Side-chain swaps in a minibinder against a c-type cytochrome

The target is a c-type cytochrome from Quatrionicoccus australiensis.

Target sequence: MQRISSLIAGLLFSSWLLPLQAQQVRPETSIKWRQSAYQVMSWSTSRIRANVEGQFSRDEVIRSASLLNALATAGMGGLYPPGSESGSGWHETTARPEIFRNPALAGERAGALAREAGTLLTVAQAADVAAIKQQYGKVVQACRACHDDFKIRE

Starting binder: QNFKDMDEKELLKKIAEEIKKLKGDDQLKLMEAIGSKFDRKTLLKLRNELDDDDGDYFDIVIFPSF

This is the structural model for those sequences.
């Protein structure tokens, strides 16, 4: 009787796991998360620009570049599940359908941003402001490339 | 093109000139104030009046999320 009870409990536990493994985060939640991540990336980028074009603080640039790099390498592609092509997170998504149809190019654009952000973090440690500003410009170019391909501008 | 469109374009050009004059946190503050006052269609038109450097920054600040 006790061994049969253990087998029944094991079977019931396994059946609960199958639905959990198949379940995805709701599309609206994924839209909210990517929109939130982009807001923090925006904030980090704006602090770097303010420093290279105004009163410079190396520590602030390092903190901002570190945060930008962490988000750029966090696997943002996982926030574009099937069903998130339309609908609202904090606002209606402005992702173009192409980001879902061309994951190879989307991955290439994300990779370029991650590489330039990582280089900026390295450069920020010791280089002068002019070199940091030059590398910041390459980060912005990587942002633009992804935006041109995958963000609605209408 | 109607009279409203011409007046709007001249206004947006003047705003773009004011953005270009500013640097650092002052430029960011102006961009954020503009972002809170205009609708998306108007903000997209303003982006087109900015040079590439300020325009790319405006796009990051005003339209970060997709």

All structures and changes in binding described here are computational predictions that no measurement has confirmed.

Mutant 1. I34A is expected to reduce affinity sharply. Ile34, in the binder's second helix, has no steady contact with the target, yet with alanine the complex cannot be modelled reliably. Contacts do not explain this; the larger side chain may support the binder's own fold.

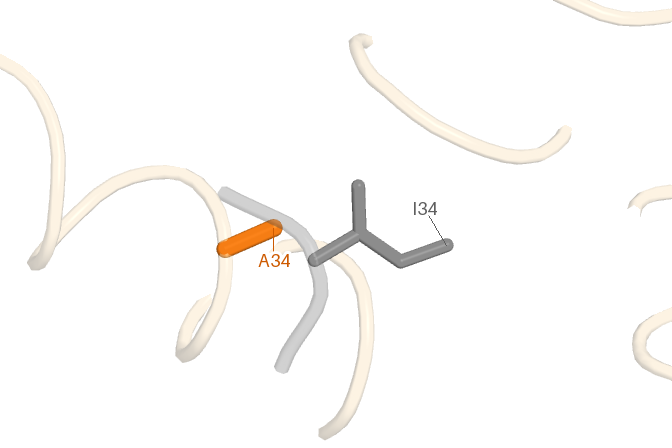
I34A on the incumbent's pose, with the old side chain gray and the new one orange; target residues, blue in these close-ups, are too distant to appear. Dashes in these pictures mark polar contacts in a single prediction; some don't hold up in repeat predictions, and the text doesn't count them.

Mutant 2. With G24H, predicted affinity falls steeply. The loop residue Gly24 only grazes target Ala50 and Glu53, and histidine leaves the binder without a dependable placement. The loop may need glycine's small size or backbone freedom.

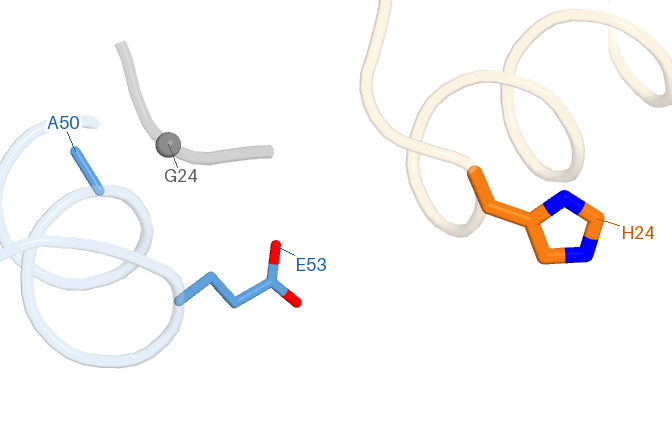
G24H on the incumbent's pose, beside target Ala50 and Glu53.

Mutant 3. Pairing G24T with D59S is expected to reduce affinity greatly. Asp59, in the binder's fourth helix, hydrogen-bonds to target His147 and forms salt bridges with Lys151 and Arg153. Serine cannot supply that charge, and the loop again loses its glycine. Either swap could account for the uncertain binding arrangement.

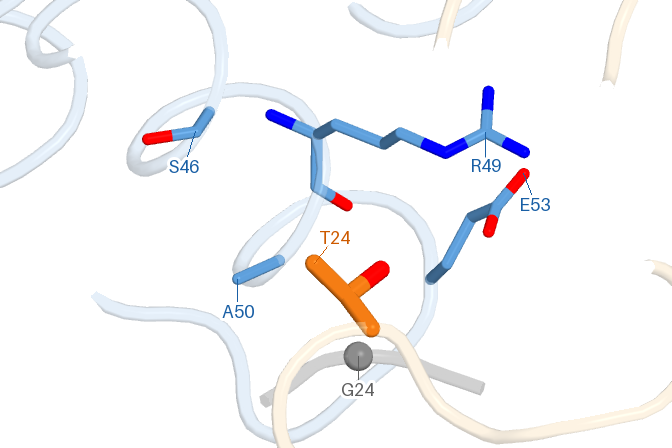
G24T on the incumbent's pose, with target Ser46, Arg49, Ala50 and Glu53.

Mutant 4. Y57H with F66Y brings a large predicted loss of affinity. Tyr57 rests against target Ser46 and Arg49, while the binder's terminal Phe66 nestles among target Tyr38, Thr94, Ala95, His147, Phe150 and Lys151. No trustworthy complex emerges. Both swaps add polarity at packing sites, but their effects cannot be separated.

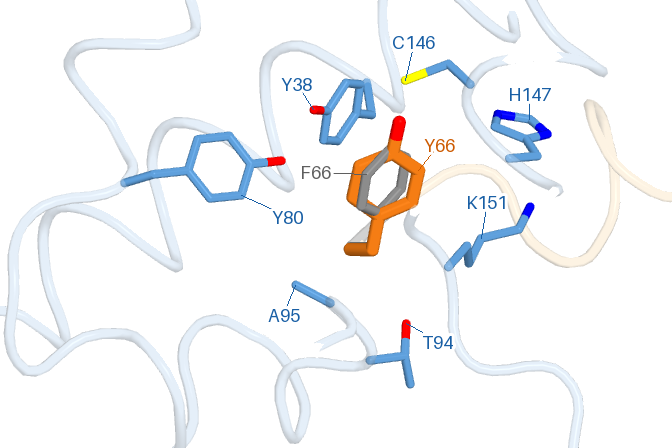
F66Y among target Tyr38, Tyr80, Thr94, Ala95, Cys146, His147 and Lys151.

Mutant 5. P64N is expected to reduce affinity severely. Pro64 lies against target Ser42 in the binder's tail, and with asparagine the binding position becomes doubtful. Proline's rigid ring may hold the tail in shape.

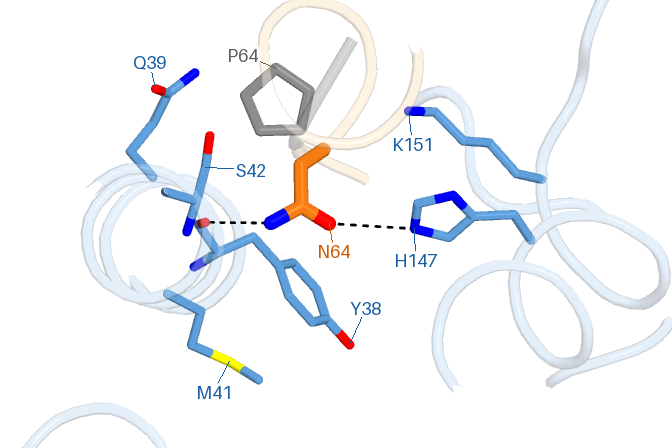
P64N with target Tyr38, Gln39, Met41, Ser42, His147 and Lys151.

Mutant 6. Y57F should leave affinity about the same. Phenylalanine covers target Ser46 and Arg49 as tyrosine does, suggesting that the hydroxyl is dispensable. Elsewhere, the backbone of binder Gly24 gains a hydrogen bond to target Glu53, and binder Phe66 loses touch with target Phe150. The starting design remains the incumbent.

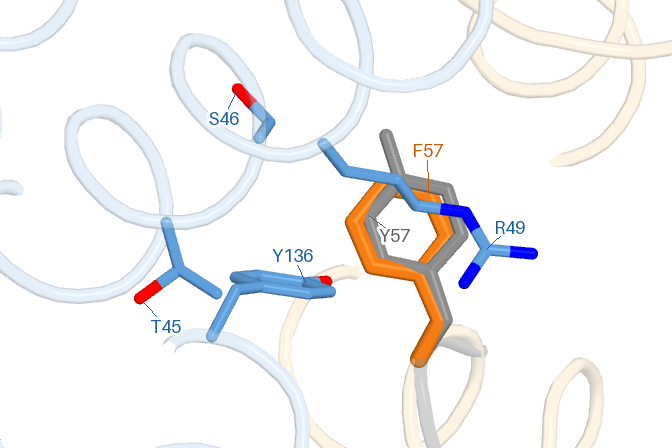
Y57F with target Thr45, Ser46, Arg49 and Tyr136.

Mutant 7. Combining Y57F with I60E is expected to reduce affinity drastically. Ile60, in the fourth helix, fits against target Ser42, Thr45, Val140 and Cys143, and its backbone hydrogen-bonds to Ser42. The mutant has no reliable binding mode. Since Y57F alone is neutral, the likely cause is glutamate's charge in a spot suited to a hydrophobic side chain.

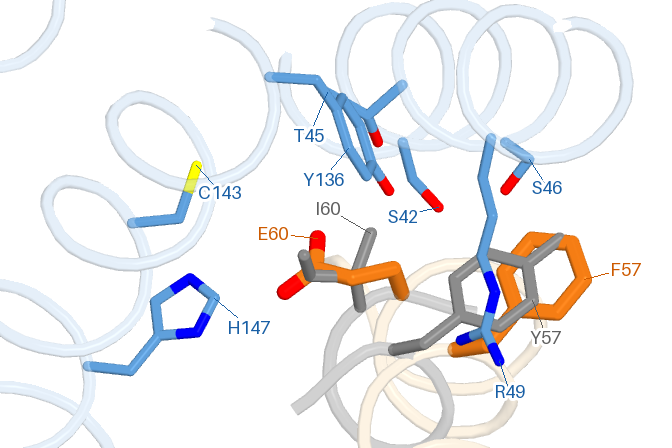
I60E and Y57F with target Ser42, Thr45, Ser46, Arg49, Tyr136, Cys143 and His147.

Mutant 8. For V61F, the prediction is much weaker binding. Val61, also in the fourth helix, only brushes target Ser42 and Ser46. With phenylalanine the binder cannot be placed with confidence, perhaps because the ring crowds the interface or the binder itself.

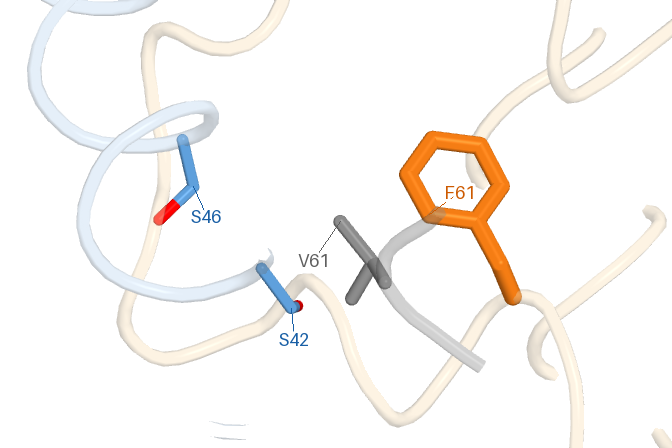
V61F on the incumbent's pose, near target Ser42 and Ser46.

Mutant 9. D25E is expected to enhance affinity. Asp25, in the second helix, scarcely reaches target Ala50. Glutamate, one methylene longer, packs against Ala50 and forms a salt bridge with target Arg47, so the gain plausibly comes from carrying the same charge farther. This mutant becomes the incumbent.

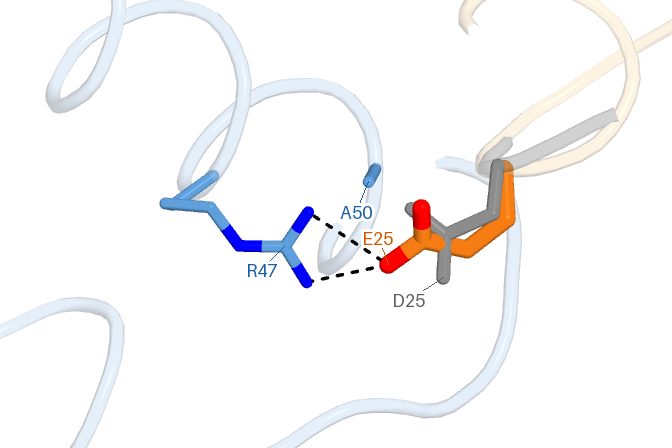
D25E with target Arg47 and Ala50.

Mutant 10. Q27V is expected to reduce affinity substantially. Gln27, in the second helix, hydrogen-bonds to target Arg49, whereas the short, nonpolar valine hardly meets it. Binder Asp53 also loses its salt bridge to Arg49, though it escapes the like charge of target Glu53, and binder Arg40 loses its hydrogen bond to the backbone of target Glu154. Glutamine may help organize the polar network around Arg49.

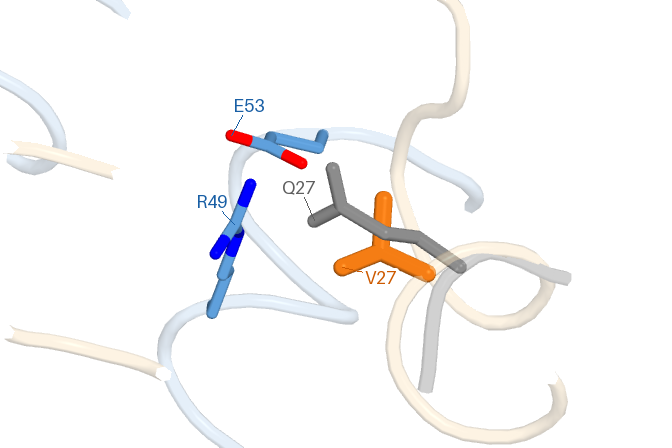
Q27V with target Arg49 and Glu53.

Mutant 11. A steep drop in predicted affinity follows F66Q. Besides filling its pocket, Phe66 makes backbone hydrogen bonds to target Arg34 and Thr93. Glutamine could in principle keep those, yet no convincing complex forms, which suggests that the aromatic ring anchors the tail.

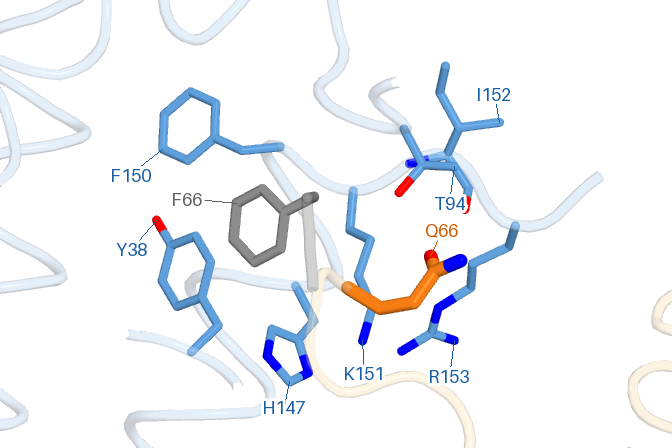
F66Q on the incumbent's pose, with target Tyr38, Thr94, His147, Phe150, Lys151, Ile152 and Arg153.

Mutant 12. Together, F63Y and P64L are expected to reduce affinity heavily. In the incumbent, the backbone of Phe63 hydrogen-bonds to target Lys151, and Pro64 leans on target Gln39 and Ser42. The mutant's placement is uncertain. Losing proline would fit mutant 5, but the added hydroxyl may also contribute.

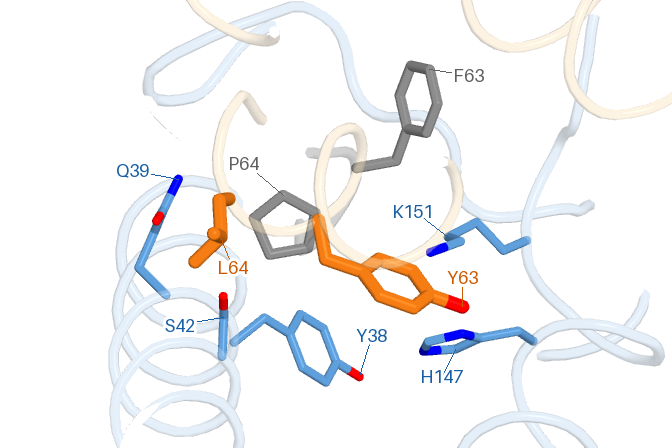
P64L and F63Y on the incumbent's pose, with target Tyr38, Gln39, Ser42, His147 and Lys151.

Mutant 13. E25V is predicted to weaken binding greatly. Valine cannot reproduce Glu25's salt bridge to target Arg47, and the modelled complex becomes unreliable. The original aspartate manages without that bridge, however, so the loss of negative charge or valine's poor fit in a helix may matter too.

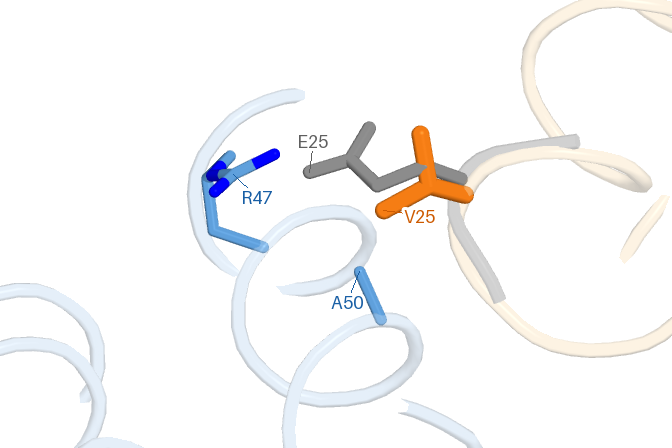
E25V with target Arg47 and Ala50.

Mutant 14. S65W is expected to leave affinity essentially unchanged. Like Ser65, tryptophan contacts target Gln35 and His91 and keeps a backbone hydrogen bond to Thr94, but it gives up the hydrogen bond to Gln35's backbone. Binder Asp59 gains a backbone hydrogen bond to target Lys151, and binder Pro64 trades target Ser42 for Tyr38. This tail position seems to accept bulk without profiting from it, and the incumbent stays.

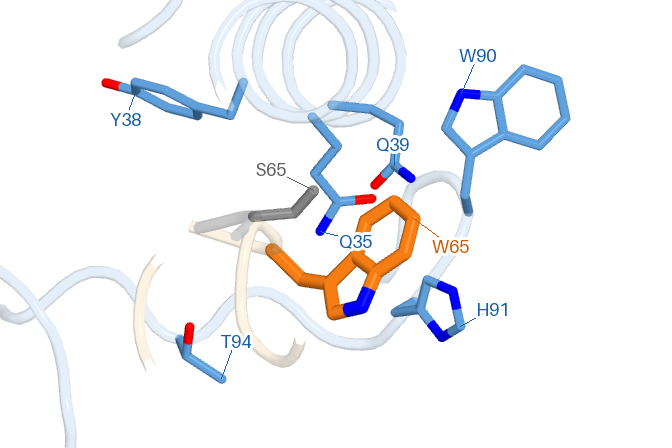
S65W with target Gln35, Tyr38, Gln39, Trp90, His91 and Thr94.

Mutant 15. Y57F with S65D is expected to enhance affinity. Phe57 preserves the packing on target Ser46 and Arg49. Asp65 gives up serine's hydrogen bond to the backbone of target Gln35 but makes new ones to Gln39 and His91, lies against Gln35 and Tyr38, and retains the backbone bond to Thr94. Given Y57F's earlier neutrality, the carboxylate is the likelier source of the gain, although S65D is not tested alone. Both swaps join D25E in the new incumbent.

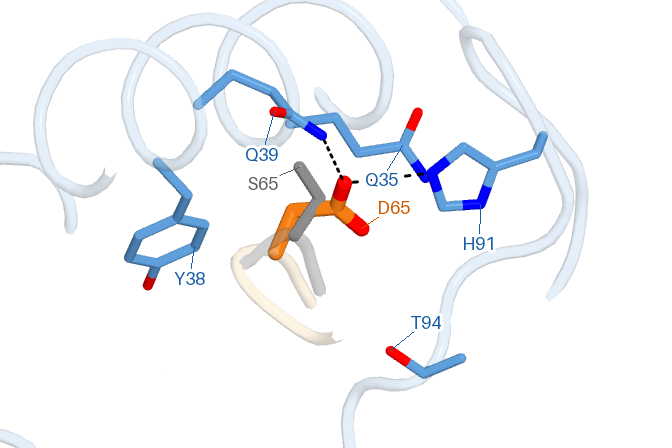
S65D with target Gln35, Tyr38, Gln39, His91 and Thr94.

Mutant 16. L44N with D52E makes little difference to predicted affinity. Leu44, in the third helix, rests on target Arg153 and Glu154; asparagine keeps only the Arg153 contact and adds a hydrogen bond to its backbone. In the fourth helix, Asp52 now only skims target Arg144, while glutamate packs on it and forms a salt bridge. The exchanges bring no net benefit, and neither swap is kept.

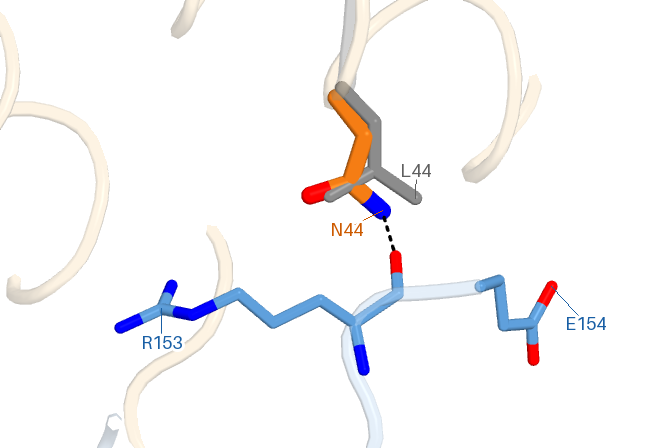
L44N with target Arg153 and Glu154.

Mutant 17. D52E alone is expected to leave affinity much as it is. Glutamate again forms the salt bridge to target Arg144 that Asp52 lacks in the incumbent. Binder Asp56 already pairs with that arginine, so a second partner may add little. The incumbent stands.

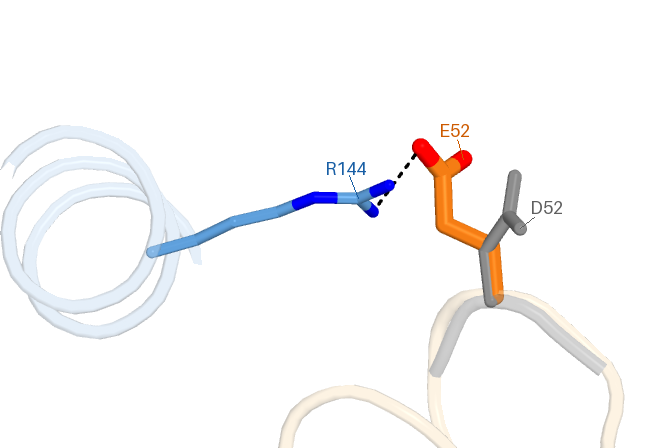
D52E with target Arg144.

The best design is mutant 15, which carries D25E, Y57F and S65D. Its interface is modelled with confidence, and it is expected to bind far more strongly than the starting design.

Final binder: QNFKDMDEKELLKKIAEEIKKLKGEDQLKLMEAIGSKFDRKTLLKLRNELDDDDGDFFDIVIFPDF

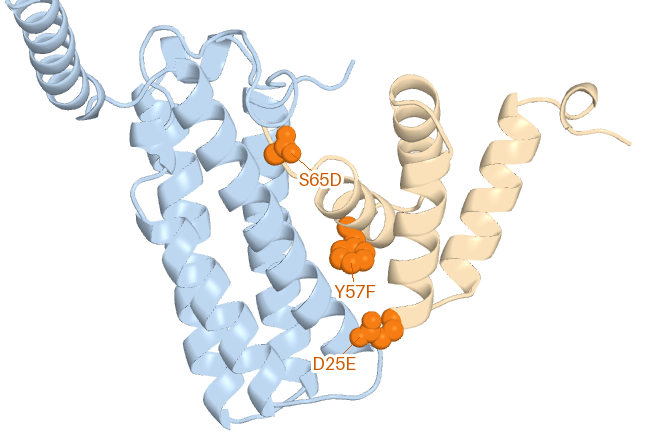
The final complex, with the target pale blue, the binder pale orange and the side chains that differ from the start as orange spheres.

Against this target, the predictions favor hydrophobic anchors surrounded by polar and acidic side chains. The anchors are binder Phe66, in the pocket lined by target Tyr38, His147 and Phe150, and binder Ile60, against target Val140 and Cys143. Either tyrosine or phenylalanine serves at binder position 57.

Around them, the models favor binder Glu25 reaching target Arg47, binder Gln27, Asp53 and Asp54 engaging target Arg49, and binder Asp56 pairing with target Arg144. Binder Asp59 meets target His147, Lys151 and Arg153, and binder Asp65 probably helps through hydrogen bonds to target Gln39 and His91.

The predictions argue against polar replacements for the anchors, valine at binder positions 25 or 27, and a bulky ring at 61. They also favor keeping binder Gly24, Ile34 and Pro64, which may maintain the binder's shape while touching the target little or not at all.